The surface this nanobody covers, on a DUF2690 domain-containing protein from Streptomyces, is a face of β-strands bordered by loops and a short helical turn. It is largely nonpolar, with a glutamate among its exposed side chains. Nothing here was measured: structures and binding effects alike are computed predictions.

The target sequence is: MLKDVPSCGDYPEIGGTLAGAENNTSCGDGTEPNSTGAWTAKSTTVFGRTVELRYNSTTQCAWGRIVGGAPGDEIWVDRSADGGETWSPMLGFTTITSGNDAYTTQWNDAGLVMRACGTNGPGGAIECTGWF

The starting nanobody, numbered sequentially rather than by an antibody scheme, is: QVQLVESGGGLVRTGGSLRLSCAASGSIDKFLLFKWYRQAPGLQREWIATILTKDRIHYASSVEGRFTGSRENEETVYLYLNNLEPEDTAVYYCEVLDIIKLKSYWGQGTQVTVSS

The two are predicted to dock like this:
């Protein structure tokens, strides 16, 4: 199954590239975001936190960002090859350990769709943006 | 439809240790993310640790070096509380996040009391 979540002892830091679906060599999965010229493609809120899917049109990389949070809040991205019916979950998972924001590593979105998800632990909520 | 069972709280003297446990059951998906919080009287609930896998555990700076999380399996985690001080007295809560269903669940909490 393409969409299986990793085992509890095998959580991936790096998602795969689908063969034949992408020709974008300027975006390396699991790398530091190139924010030059990036923009917020999708956003949502979770108990006052802003959760964003950031996108760079030049590289076709996407990543997640959470702002207005607190220690213990999380941010990650999901990636789908079938319009969101199945997906690779929890790419670039990052916890705010200090301060009030965090961002994920970047992931190739060329020919795919992605969303960003964030949490508010004290509020017991998870919210994800739409797919982009 | 997920139930959490927390245990291991109790009364312990300063310098002592406890092991808290949190077990999820019911209609659970394979992929669960566990978090520990505590709440002392009159204070806001404080995040302590997030247990993603047996090898990926994030801690709040307030408990660094004294508390250790571990993951037994997909449904069970522990929190080892070492070198306890009276300031660690609180109700300790487990939260589990179902990443597939995008839902969270809370346990009832377990009381930890540290005496001098």
């Amino acid at each position: 199954m393409l969409k299986d979540v990793p085992s509890c002892g095998d959580y991936p830091e790096i998602g795969g590239t689908l063969a034949g679906a992408e020709n974008n060599t300027s975006c390396g999965d699991g790398t530091e975001p190139n924010s030059t010229g990036a923009w917020t493609a999708k956003s949502t809120t979770v108990f006052g936190r802003t959760v964003e899917l950031r996108y760079n049109s030049t590289t076709q990389c996407a990543w997640g960002r959470i702002v207005g949070g607190a220690p213990g809040d999380e941010i990650w991205v999901d990636r789908s090859a079938d319009g969101g019916e199945t997906w690779s979950p929890m790419l670039g998972f990052t916890t705010i350990t200090s301060g009030n924001d965090a961002y994920t590593t970047q992931w190739n979105d060329a020919g795919l769709v992605m969303r960003a998800c964030g949490t508010n632990g004290p509020g017991g909520a998870i919210e994800c943006t739409g797919w982009f | 439809q997920v139930q959490l069972v927390e245990s291991g709280g109790g009364l312990v003297r300063t310098g002592g240790s406890l092991r808290l446990s949190c077990a999820a059951s019911g209609s659970i998906d394979k992929f669960l993310l566990f978090k520990w919080y505590r709440q002392a009287p009159g204070l806001q609930r404080e995040w302590i640790a997030t247990i993603l896998t047996k090898d990926r555990i994030h801690y709040a700076s307030s408990v660094e070096g004294r508390f250790t999380g571990s993951r037994e399996n997909e449904e069970t985690v522990y929190l080892y509380l070492n070198n306890l001080e009276p300031e660690d007295t609180a109700v300790y809560y487990c939260e589990v996040l179902d990443i597939i269903k995008l839902k969270s669940y809370w346990g009832q909490g377990t009381q930890v009391t540290v005496s001098s």

At the outset, the binder's CDR1 and CDR2 cover target Tyr11, Met90, Phe93 and Thr95 and make polar contacts with Glu74. CDR3 lies across target Trp76, Ile126 and Cys128. Each step is built on, and compared with, the best design so far, which I call the template.

In silico, His58Asn in CDR2 should raise affinity for the target. The histidine touches target Phe93 and hydrogen-bonds to Thr95; asparagine keeps the Thr95 bond and lets go of Phe93. Nearby, binder Arg56 gains a salt bridge to target Asp10, while binder Leu52 leaves Met90. A compact amide seems sufficient beside the threonine, and Asn58 enters the template.

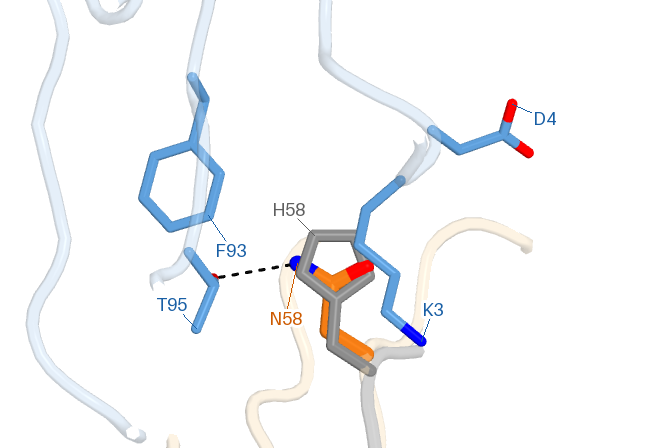
His58Asn near target Phe93 and Thr95, with the old side chain gray, the new one orange and target residues blue. The close-ups each come from a single predicted structure, whose polar contacts are dashed; the text follows the consensus of the predictions, so the two can differ.

Scoring Leu33Tyr in CDR1 with Leu102Tyr in CDR3 suggests much poorer predicted binding. In the template, Leu33 rests against target Met90 and Phe93, and Leu102 against Ile126 and Cys128. The variant cannot be placed reliably, so I have no new contacts to read. Either ring might be too bulky for a site that holds a leucine.

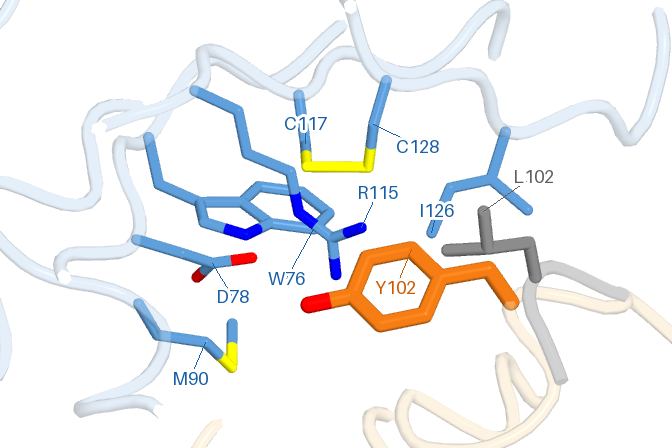
Leu102Tyr, superposed on the template's pose, with target Trp76, Arg115, Ile126 and Cys128.

Asn58Pro with Lys103Asn in CDR3, set against the template, gives the template a large advantage in predicted binding. Position 103 only grazes target Ile126 either way. Proline still touches Thr95 but cannot hydrogen-bond to it, and the binder shifts, its Phe31 and Thr53 losing the target loop from Tyr11 to Ile14. I suspect the proline, though the pair leaves that open.

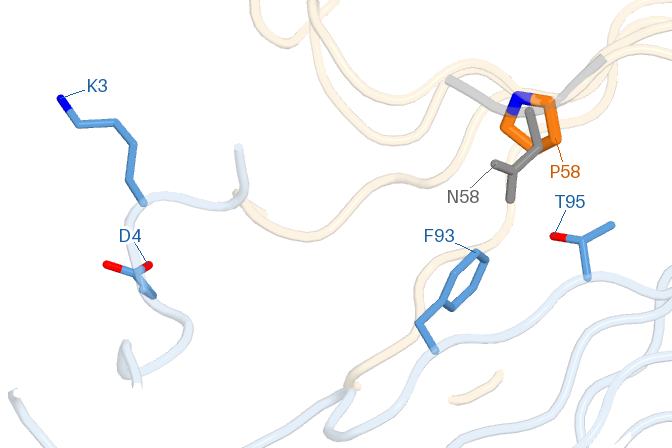
Asn58Pro beside target Phe93 and Thr95.

The variant with Leu52Phe and Tyr59Arg, both in CDR2, is predicted to bind far less avidly than the template. Leu52 meets target Phe93 and hydrogen-bonds through its backbone to Tyr11, whereas Tyr59 just brushes Thr97. No dependable binding mode emerges. Crowding at 52 is plausible, but the new charge at 59 could also matter.

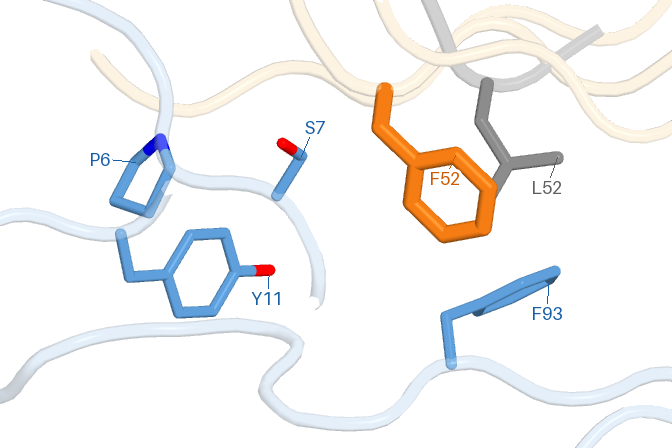
Leu52Phe with target Pro6, Ser7, Tyr11 and Phe93.

In silico, Leu52Val with Asp55Leu, again in CDR2, should leave affinity about the same. Valine keeps the backbone bond and the Phe93 contact, and also leans on target Tyr11. Neither residue at 55 engages the target steadily, and binder Arg56 loses its bridge to Asp10. A smaller aliphatic residue appears tolerable at 52, but the template stays as it is.

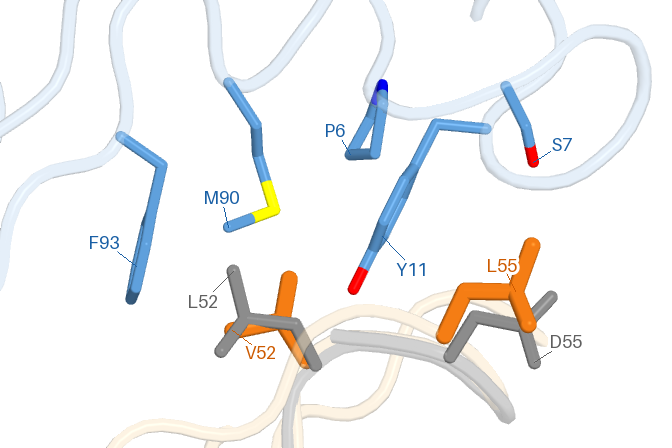
Leu52Val and Asp55Leu, shown with target Tyr11, Met90 and Phe93.

Scoring Phe31Tyr in CDR1 together with Asn58His points to much weaker computed binding. Phe31 lies against target Pro12 and Ile14; the tyrosine moves to Val5, Pro6 and Pro89, hydrogen-bonding to the Pro6 backbone. His58 regains Phe93, while binder Arg56 loses Asp10 and binder Ile100 loses Ile14. Since this undoes a favorable swap, I cannot blame the tyrosine alone.

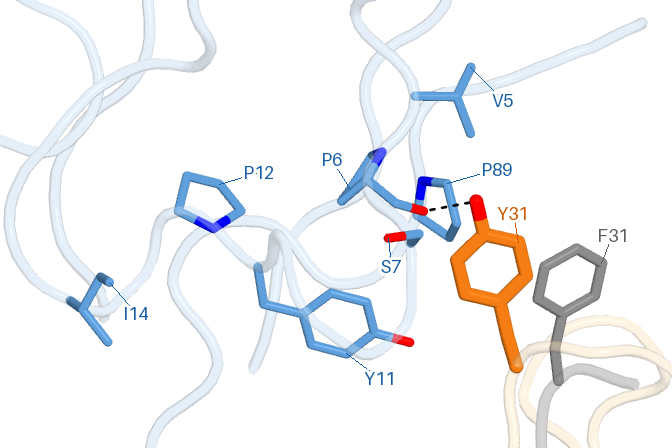
Phe31Tyr among target Val5, Pro6, Pro12, Ile14 and Pro89.

Between the template and Glu95Leu with Leu97Lys, both in CDR3, predicted binding favors the template by a wide margin. Binder position 95 is peripheral before and after, near target Gly124. Leu97 only skims Glu74 and Thr119 in this model, whereas lysine lies along Thr119 and Ile126 and bonds to the Gly124 backbone. Elsewhere, contacts with target Asp10, Pro12 and Ile14 disappear. The lysine's extra contacts may not repay the cost of partly burying a charge.

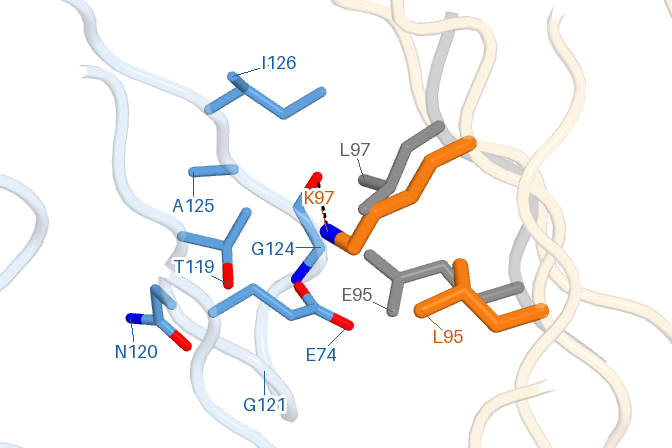
Leu97Lys and Glu95Leu near target Glu74, Thr119, Gly124 and Ile126.

The variant carrying Leu33Val and Asp55Glu is expected to bind more avidly than the template. Valine keeps target Phe93 but, in this model, gives up Met90, and position 55 still has no steady partner. The binder resettles: its Phe31 and Ile100 reach target Pro89, while contacts with Asp10, Tyr11 and Pro12 are lost. The shorter side chain may permit that seating, although neither swap is isolated. Both join the template.

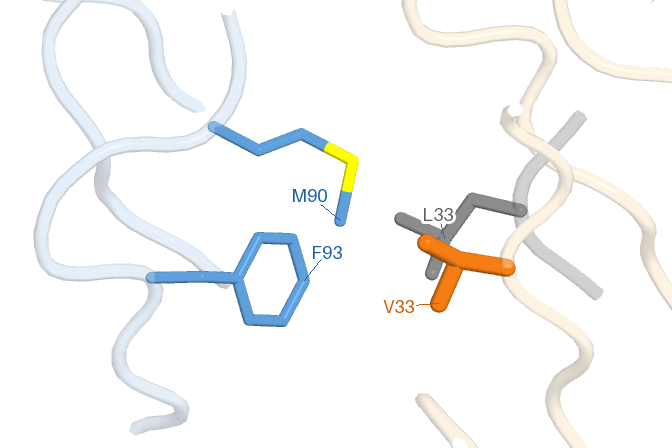
Leu33Val beside target Met90 and Phe93.

In silico, Leu97Gln with Leu102Ile should lower affinity sharply. Both CDR3 leucines now rest on target Ile126, and Leu102 also covers Cys128. The variant has no trustworthy placement. A polar amide at 97 or altered branching at 102 could each spoil this nonpolar cluster.

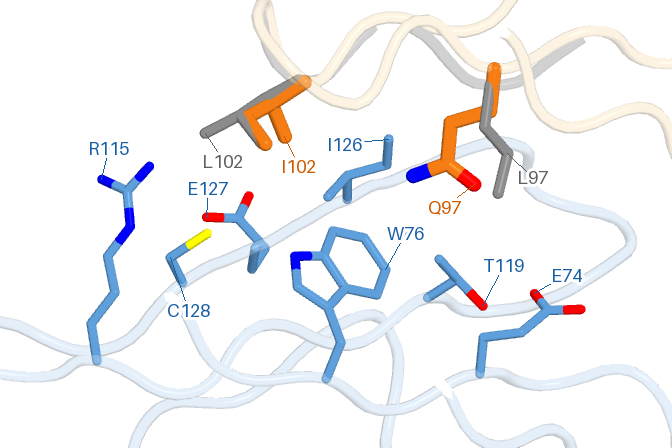
Leu102Ile and Leu97Gln, overlaid on the template's pose, with target Trp76, Thr119, Ile126 and Cys128.

Scoring Leu52Ile with Ile99Val in CDR3 suggests better predicted binding. Ile52 retains target Phe93 and releases Met90; Val99 retains Trp76 and Met90 and releases Pro89. Contacts are only lost, so they do not explain the gain, though compact β-branched side chains may fit this surface with less strain. Both swaps are carried forward.

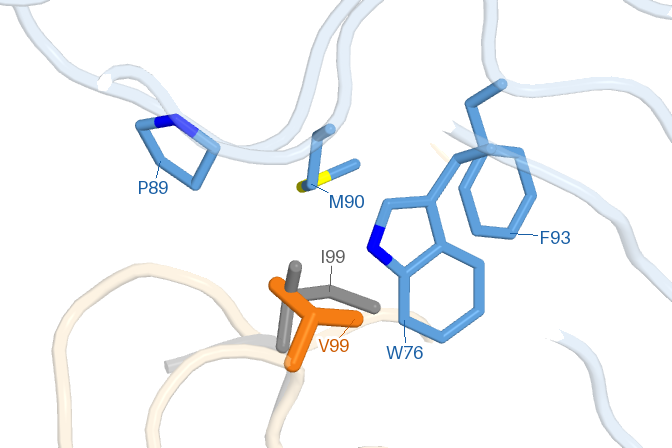
Ile99Val with target Trp76, Pro89, Met90 and Phe93.

Comparing Leu97Met plus Asp98Glu, neighbors in CDR3, with the template gives the template a large predicted advantage in binding. Leu97 sits against target Ile126, which Asp98 scarcely reaches, and the variant's position on the target is unresolved. Methionine is still nonpolar, so shape may matter at 97, unless the longer acid at 98 disturbs the loop.

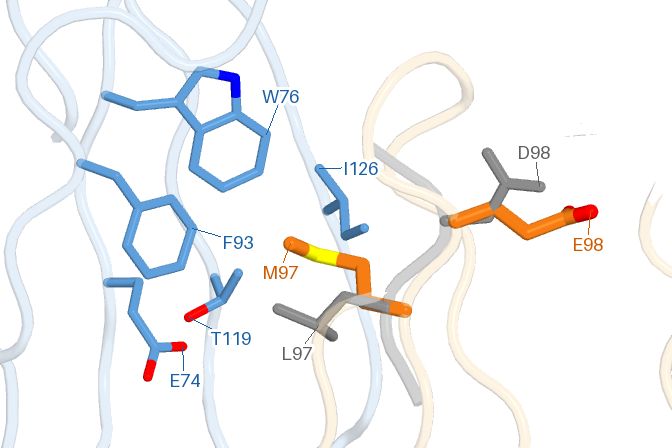
Leu97Met and Asp98Glu, placed on the template's pose, near target Glu74, Thr119 and Ile126.

The Leu102Phe variant is expected to bind far less avidly than the template. The leucine's fit against target Ile126 and Cys128 gives way to a complex that cannot be modelled with confidence. This swap stands alone, and I infer that the site has no room for a ring, which also fits the earlier tyrosine.

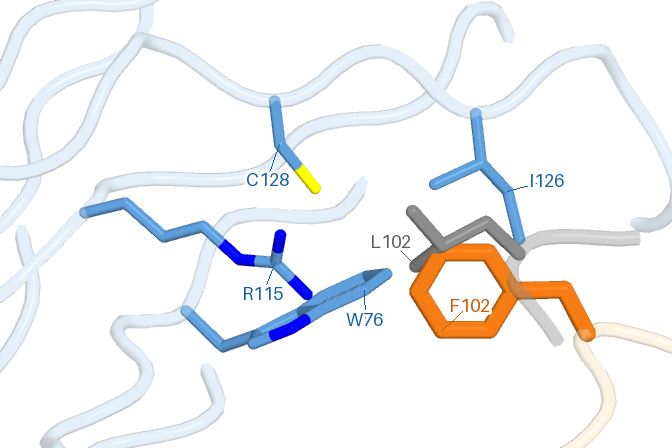
Leu102Phe with target Trp76, Arg115, Ile126 and Cys128.

In silico, Ser104Thr in CDR3 should not appreciably alter affinity. Both residues hydrogen-bond to the backbone of target Gly124. Threonine adds contact with Ala125 and Ile126, but binder Leu97 loses Ile126, so the changes may cancel. The template keeps serine.

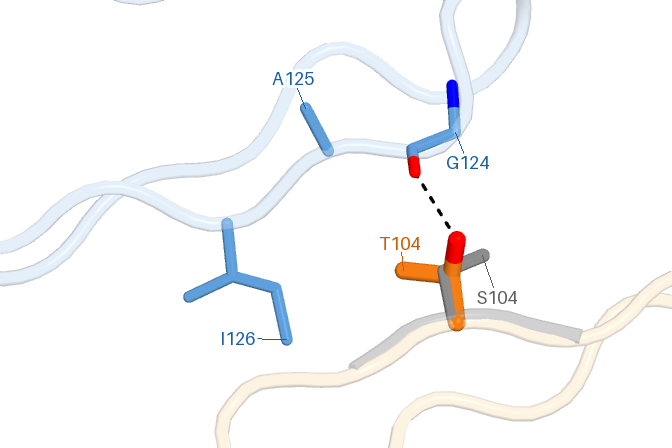
Ser104Thr along target Gly124, Ala125 and Ile126.

Scoring Val33Leu with Ile52Leu, which restores both original leucines, suggests poorer modelled binding. Target Met90, which touches Val33 in the current template, passes to Leu52, and both positions keep Phe93. Binder Thr50 and Ile100 gain contacts, but binder Phe31, Tyr37 and Asn58 lose Met90, Pro122 and Thr97, respectively. At least one of the two β-branched residues therefore appears to help.

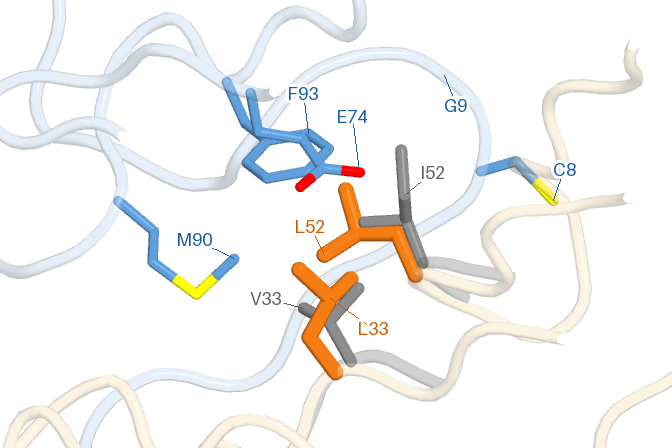
Ile52Leu and Val33Leu around target Met90 and Phe93.

Setting Leu97Asp against the template leaves the template far ahead in predicted binding. The leucine rests on target Ile126, whereas the aspartate variant finds no credible binding mode. A carboxylate beside that nonpolar side chain, and near target Glu74, is probably costly to bury. Together with the less clear-cut lysine, glutamine and methionine variants, this suggests that the site prefers both leucine's hydrophobicity and its shape.

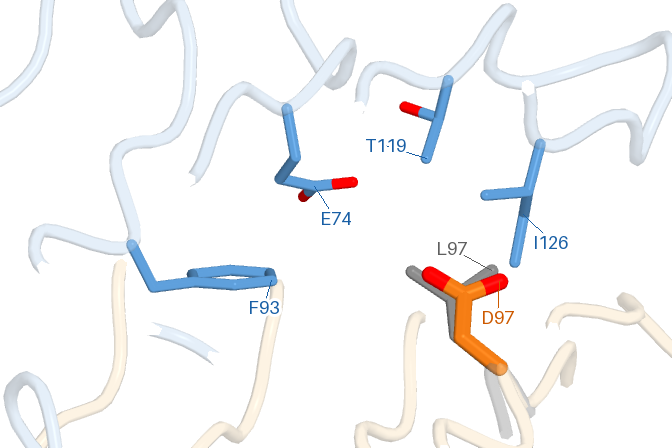
Leu97Asp, superposed on the template's pose, with target Glu74, Thr119 and Ile126.

The Leu102Met variant is predicted to bind less avidly than the template. Methionine touches the same target residues, Ile126 and Cys128, so the contacts offer no explanation. Its flexible chain may be accommodated more easily than a ring, yet fill the site less snugly than leucine.

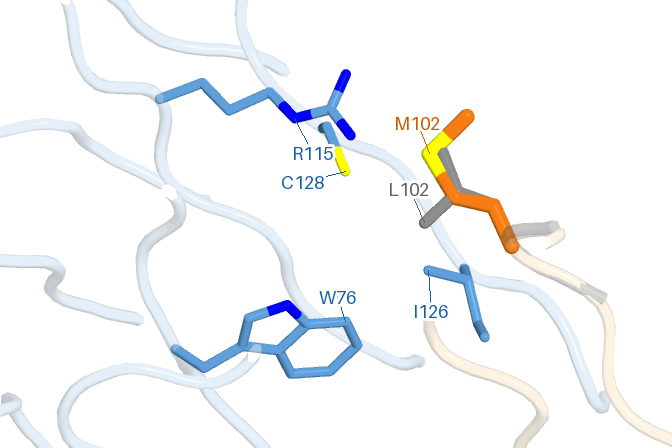
Leu102Met with target Trp76, Arg115, Ile126 and Cys128.

The best design overall is thus the template carrying Leu33Val, Leu52Ile, Asp55Glu, His58Asn and Ile99Val. Its interface is modelled with confidence, and it is predicted to bind far better than the starting nanobody.

Its sequence is: QVQLVESGGGLVRTGGSLRLSCAASGSIDKFLVFKWYRQAPGLQREWIATIITKERINYASSVEGRFTGSRENEETVYLYLNNLEPEDTAVYYCEVLDVIKLKSYWGQGTQVTVSS

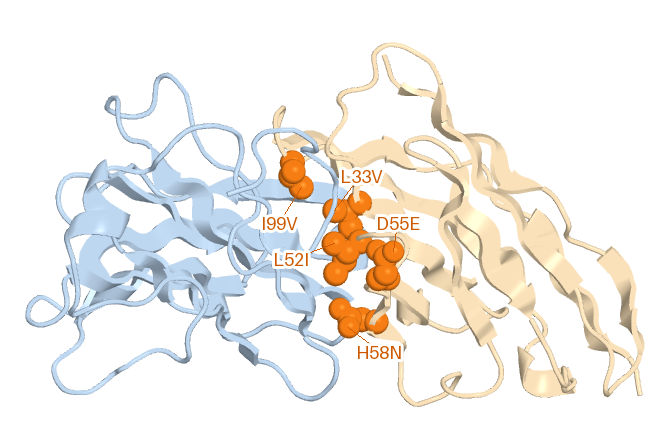
The final complex, with the target pale blue, the binder pale orange and side chains that differ from the start as orange spheres.

For this target, the predictions favor modestly sized aliphatic side chains over the nonpolar patches. That means binder Val33 and Ile52 at target Phe93, binder Val99 at Trp76 and Met90, and leucines at binder 97 and 102 around Ile126 and Cys128. Binder Phe31 and Ile100 cover target Pro89, while the framework aromatics Tyr37, Trp47 and Trp106 cover the target's Pro71 and Pro122 edges.

The polar anchors are binder Lys35 and Thr50 at target Glu74, binder Arg56 at the Phe93 backbone, a small hydrogen-bonding residue such as asparagine at 58 for Thr95, and serine or threonine at 104 for the Gly124 backbone. Lys35, Thr50, Arg56 and the framework aromatics were never swapped, so their importance is inferred from contacts alone.

The clearest things to avoid are a ring or methionine at binder 102 and an acid at 97. Other replacements at 97, rings at 33 or 52, tyrosine at 31 and proline at 58 also look unfavorable, though each was seen only alongside another swap. Throughout, predicted binding seems to depend more on close fit than on added bulk or extra contacts.